How does a small helical protein hold on to a surface where greasy side chains lie among charges and exposed backbone? That is the problem posed by this site on a DUF5666 domain-containing protein. Its strands offer valine, leucine, isoleucine and phenylalanine, while the adjoining loops and a short helix bring glycines, arginines and other polar groups. The binder is a 64-residue minibinder with two helices.

Target sequence: MAVRDQNLETAGAVLATFKVHQTGGEDDLTDDDIGKAISIVGDYEVGLGSDGDVLLGKLIDLSLTDADSGSRVATVQVGGIMTLSVAATVPSVGDRVVVNGSGAVKQAPALAGNDPAGGNVARGTVIDVNGTSEVTLILN

Starting binder: QTLKERLLKVAAATRPAEEVVLREFKANGGDLEALSPEGMEKWMEVRRAMMRFFAQALREKAQQ

All structures and binding outcomes here are computer predictions, not measurements. Each variant is built on and compared with the reference, the best design so far, which is initially the starting binder.

## L22Y

What happens when L22Y puts an aromatic ring in helix 1, where leucine rests against target G94 and T125?

The ranking hardly moves, so the reference stays. Tyrosine keeps the contact with G94 but not T125. The site seems to accommodate the larger side chain without gaining anything from it.

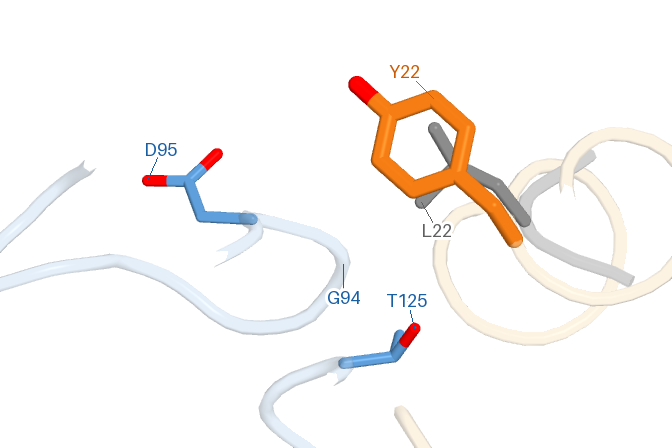
L22Y near target G94, D95 and T125, with the old binder laid onto the new pose; the old side chain is gray, the new one orange and target residues blue. Dashes in these pictures mark polar contacts in a single prediction; only those that persist from model to model count as bonds in the text.

## F54I

In helix 2, binder F54 lies against target F18, L56 and V78. How does F54I, which is still hydrophobic, compare?

It ranks worse, and phenylalanine stays. Isoleucine reaches target A16 and V78 but leaves F18 and L56, and binder R47 loses its packing against target T10. The shorter, branched side chain probably cannot span this hydrophobic patch as the ring does.

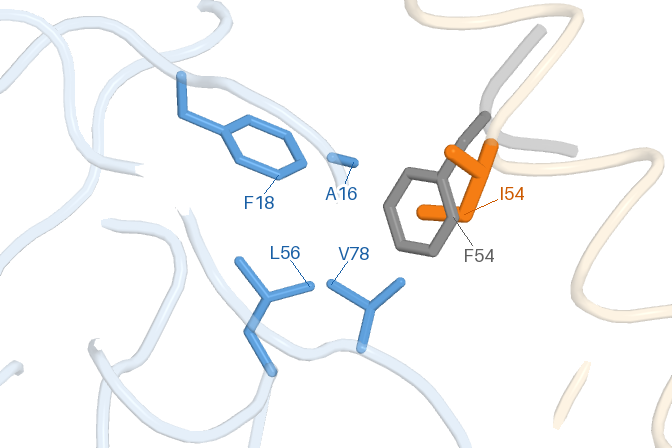
F54I with target A16, F18, L56 and V78.

## L22I

Does shape alone matter where binder L22 meets target G94 and T125? L22I keeps the size but moves the branch next to the backbone.

The calculation favors this variant, which becomes the reference. I22 contacts target G94 and R96. Binder R15 also gains contact with target L111, while binder E18 loses its hydrogen bond to T125. Since tyrosine makes no difference here, the benefit likely comes from how isoleucine fits against the loop.

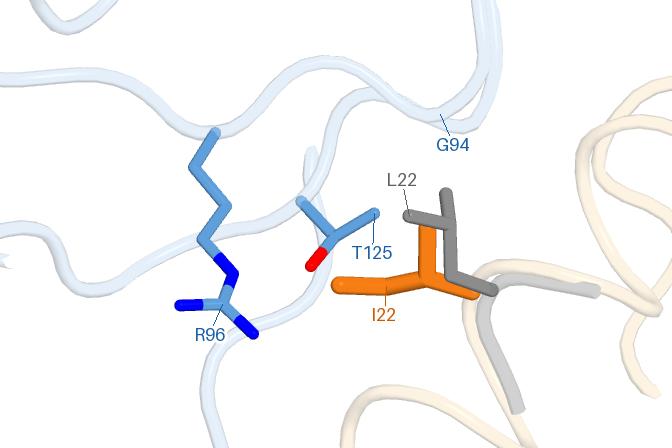
L22I with target G94, R96 and T125, the old binder laid onto the new pose.

## R15Y

Binder R15, in helix 1, leans on target R96 and L111, bringing two positive charges close together. What does the neutral ring of R15Y do?

This variant ranks far worse and is set aside. It has no reliable predicted placement on the target, so contacts cannot explain the drop. Arginine's long, flexible chain may supply packing that outweighs the repulsion.

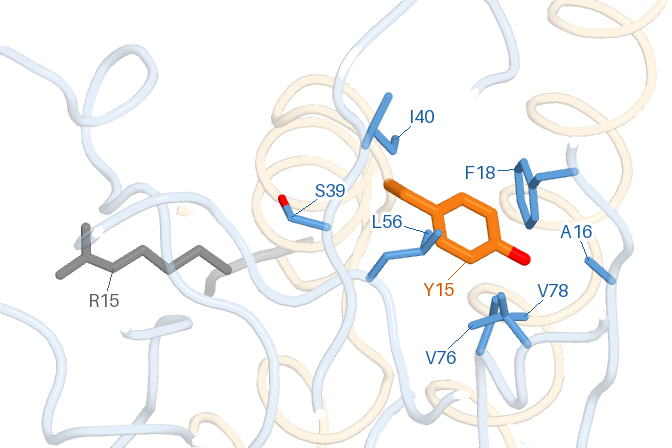
R15Y laid onto the earlier design's pose, with target residues including F18, I40, L56 and V78.

## F25L

What follows when F25L trims the helix 1 ring that sits against target I127 and I138?

The design ranks better, and F25L joins L22I in the reference. Leucine only grazes target V93, T125 and I127, but L32 in the binder's loop now settles against target I81 and I127. The smaller residue may let that loop move closer, so the gain could lie with a neighbor.

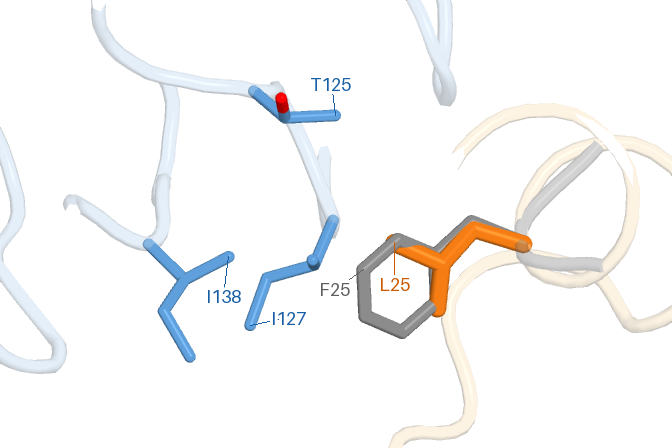
F25L with target T125, I127 and I138.

## L7E

Binder L7, in helix 1, touches target V54 and R123. How does L7E fare, placing an acid near that arginine?

It is strongly disfavored, so leucine remains. Glutamate contacts target I40 and forms no salt bridge with R123. Binder A57 gains contact with target Y44, while binder I22 loses target G94. The likely cost is lost hydrophobic packing, together with a charge partly removed from water and left without a partner.

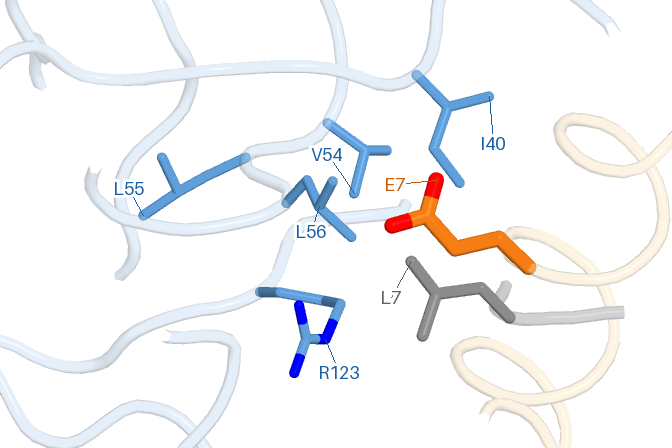
L7E with target I40, V54, L55, L56 and R123.

## E60Y

Near the end of helix 2, binder E60 just brushes target Y44. What comes of offering that ring an aromatic neighbor through E60Y?

The variant ranks level with the reference and is not kept. Y60 also only brushes Y44, suggesting that the rings do not stack. Elsewhere, binder L3 meets target F18 and binder R6 hydrogen-bonds to Y44, without evident benefit.

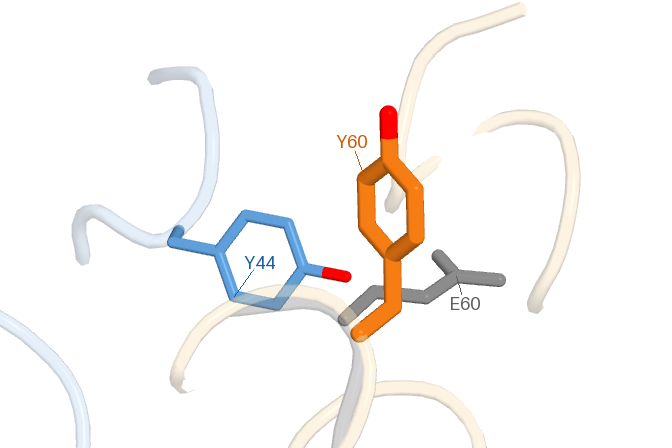
E60Y beside target Y44.

## E19K

In the current reference, E19 of helix 1 forms a salt bridge with target R96. What if E19K reverses the charge?

The calculation is indifferent, and E19 stays. Lysine rests against target L111 instead, while binder I22 loses contact with target G94 and T125. The salt bridge apparently contributes little, as is common for ion pairs exposed to water.

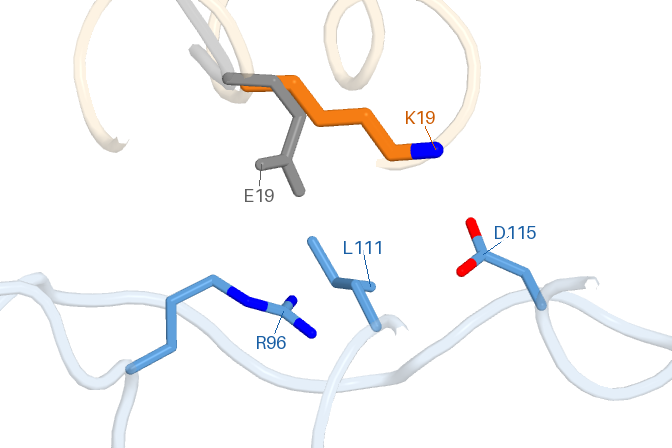
E19K with target R96, L111 and D115.

## R52A

Binder R52, in helix 2, has no lasting contact with the target. Does shortening it through R52A register?

The ranking is essentially unchanged, as is the reference. Alanine makes no steady contact either, so this position probably lies outside the interface.

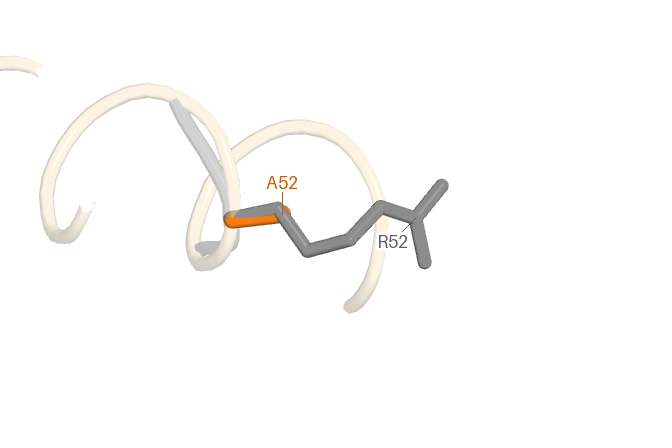
R52A, with no target residue close enough to draw.

## Q64R

The binder's terminal Q64 lightly touches target Y44. What does the longer, positive side chain of Q64R bring?

It ranks about the same and is not carried forward. R64 packs against Y44 and forms a salt bridge with target D43, and binder K61 gains hydrogen bonding to target T17. The cost of ordering a flexible chain end may cancel what these contacts offer.

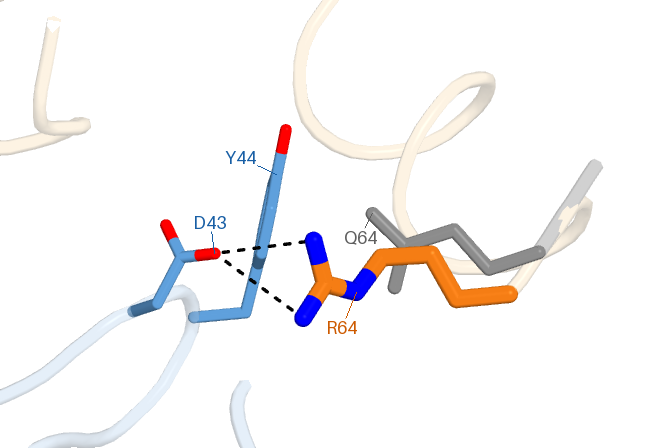
Q64R with target D43 and Y44.

## W43H

The bulky W43 of helix 2 contacts target T10, A11, I138 and N140. How does the smaller, more polar ring of W43H suit this spot?

It is favored, and the reference now carries L22I/F25L/W43H. Histidine stays against I138 and hydrogen-bonds to N140 and the backbone of T10. Binder R47 gains a hydrogen bond to the backbone of target L8, and binder A57 meets target Y44, though binder L32 loses target I127. Histidine plausibly satisfies polar groups that tryptophan merely covers.

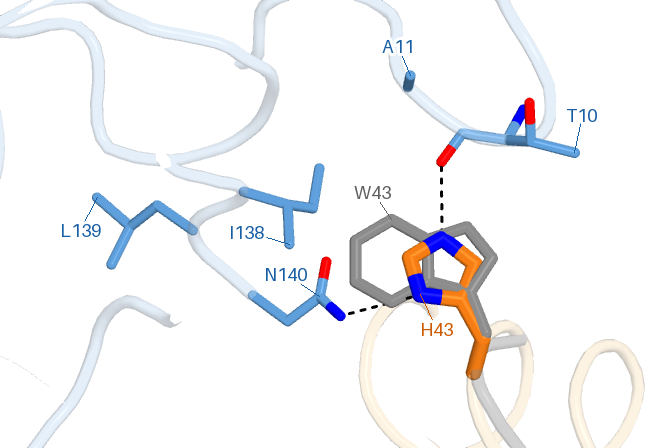
W43H with target T10, A11, I138, L139 and N140.

## K61Y

Binder K61, in helix 2, lies along target Y44. How does a ring in its place, K61Y, compare?

Neither is preferred, so lysine stays. Y61 also packs against Y44, but binder A57 loses both its packing and its backbone hydrogen bond to that residue. Any gain from the ring may be offset by this loss.

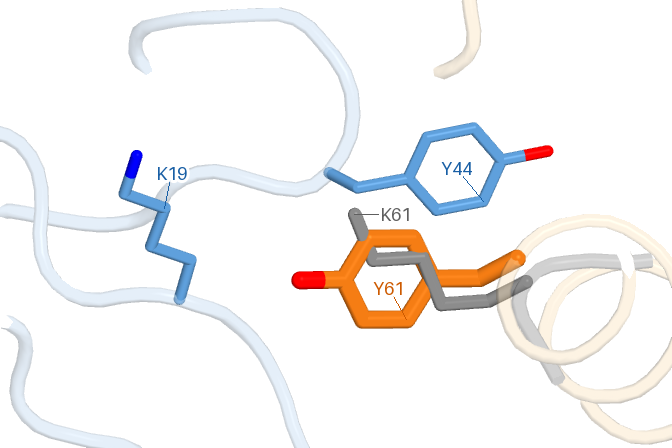
K61Y with target K19 and Y44.

## E19Q

With H43 in the reference, binder E19 no longer has a steady target partner. Does neutralizing it with E19Q matter?

There is no appreciable change in rank, and the edit is dropped. Glutamine finds no partner either, and binder R15 loses its packing against target R96. As with lysine, the result suggests that a negative charge is dispensable here.

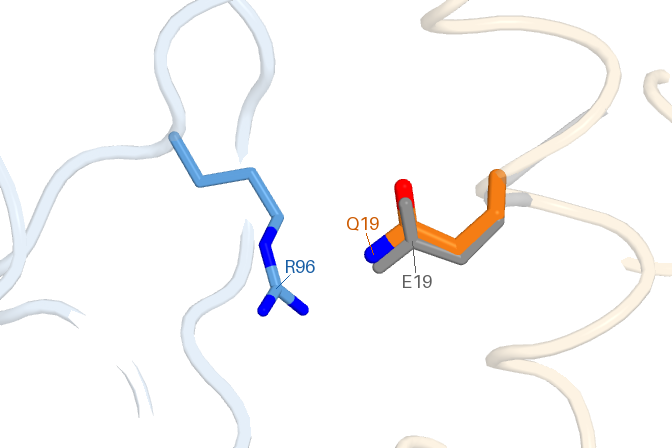
E19Q near target R96.

## M51I

In helix 2, binder M51 rests on target V14. What is the effect of M51I, a stiffer, branched replacement?

The two designs rank alike, and methionine is retained. Isoleucine keeps V14 and adds target M1, while binder M50 loses target R123. Either hydrophobic shape seems adequate for covering V14.

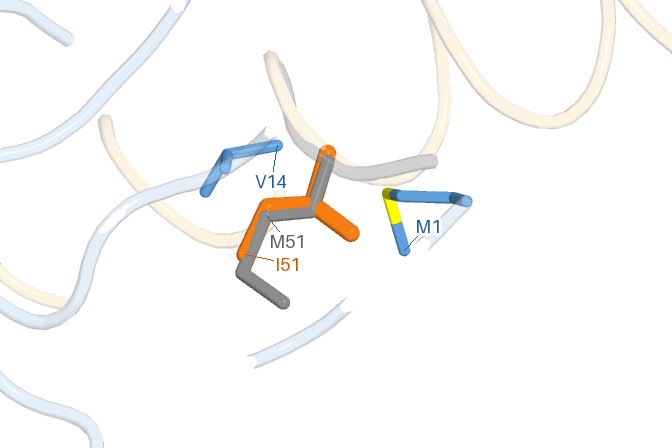
M51I with target M1 and V14.

## M50F

The neighboring binder residue, M50, touches target R123 and N140. What happens when M50F makes it aromatic?

The result is a near tie, leaving the reference in place. Phenylalanine has the same partners, and binder A57 loses its packing against target Y44. The ring appears to do much the same job as methionine.

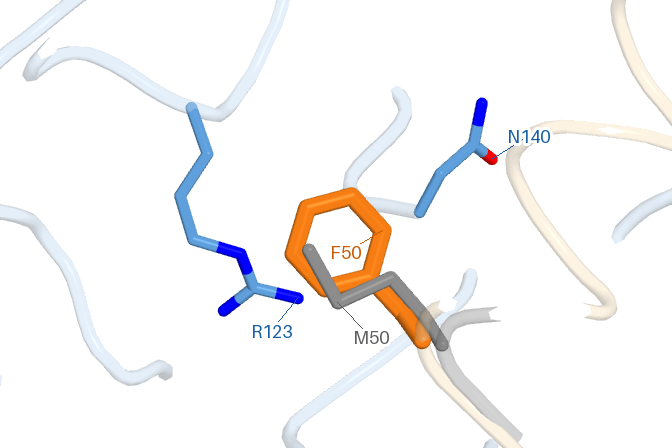
M50F with target R123 and N140.

## E19R

Binder E19 still lacks a lasting target contact. Does the extra reach of E19R make a difference?

The calculation has no preference, so glutamate remains. Arginine reaches target L111, while binder R15 slips off target R96. Acidic, neutral and basic residues all rank similarly here, pointing to a tolerant position at the edge of the interface.

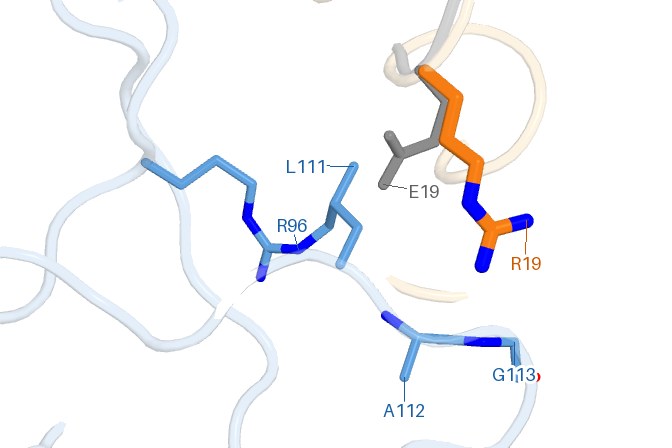
E19R with target R96, L111, A112 and G113.

## A12K

Binder A12, in helix 1, is only just in contact with target V121. What does A12K do with its added length and charge?

The rank holds steady, and the edit is not adopted. Lysine skims target D115, P116, A117 and V121, and binder R15 gains a salt bridge with D115. These loop contacts are probably too light or too exposed to count for much.

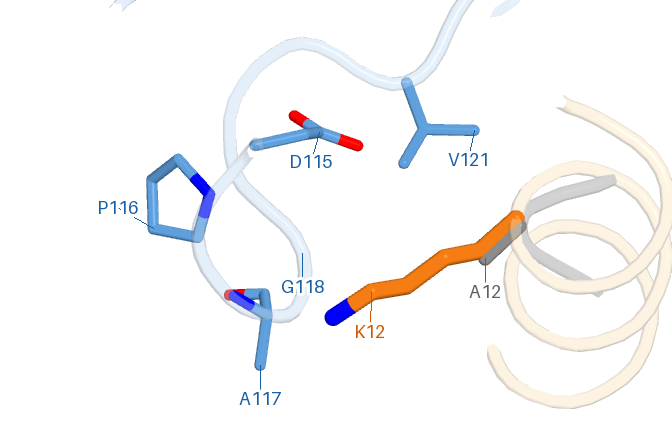
A12K with target D115, P116, A117, G118 and V121.

## What does this target want from a binder?

The best design carries L22I/F25L/W43H. It ranks far better than the start, and its interface is predicted with confidence.

Final binder: QTLKERLLKVAAATRPAEEVVIRELKANGGDLEALSPEGMEKHMEVRRAMMRFFAQALREKAQQ

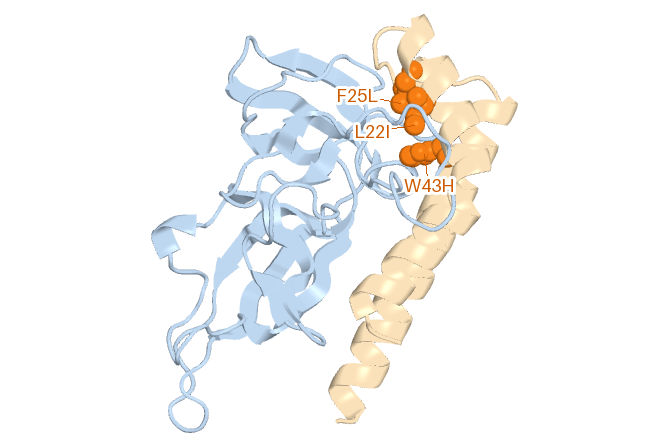
The final complex, with the target pale blue, the binder pale orange and side chains that differ from the start as orange spheres.

The predictions favor hydrophobic side chains over the target's nonpolar patch. Binder F54, against target L56 and V78, is preferred to isoleucine, and binder L7 is strongly preferred to glutamate despite the nearby target R123. Binder L3, L8 and L58 extend this packing, although no variant tests them. Arginine is strongly preferred to tyrosine at binder position 15, even beside target R96, so neighboring charges alone are a poor guide to an edit.

Toward the turn between the helices, the predictions favor fit over bulk: isoleucine at binder position 22 against target G94 and R96, leucine at 25, and histidine at 43 to hydrogen-bond with target T10 and N140. Binder R47, also untested, adds hydrogen bonds to the target backbone nearby.

Binder positions 12, 19, 50, 51, 52, 60, 61 and 64 tolerate the edits tried without gaining from them, even when new salt bridges appear. For predicted binding, the edits to avoid are those that put an acid at 7, tyrosine at 15 or a shorter, branched side chain at 54.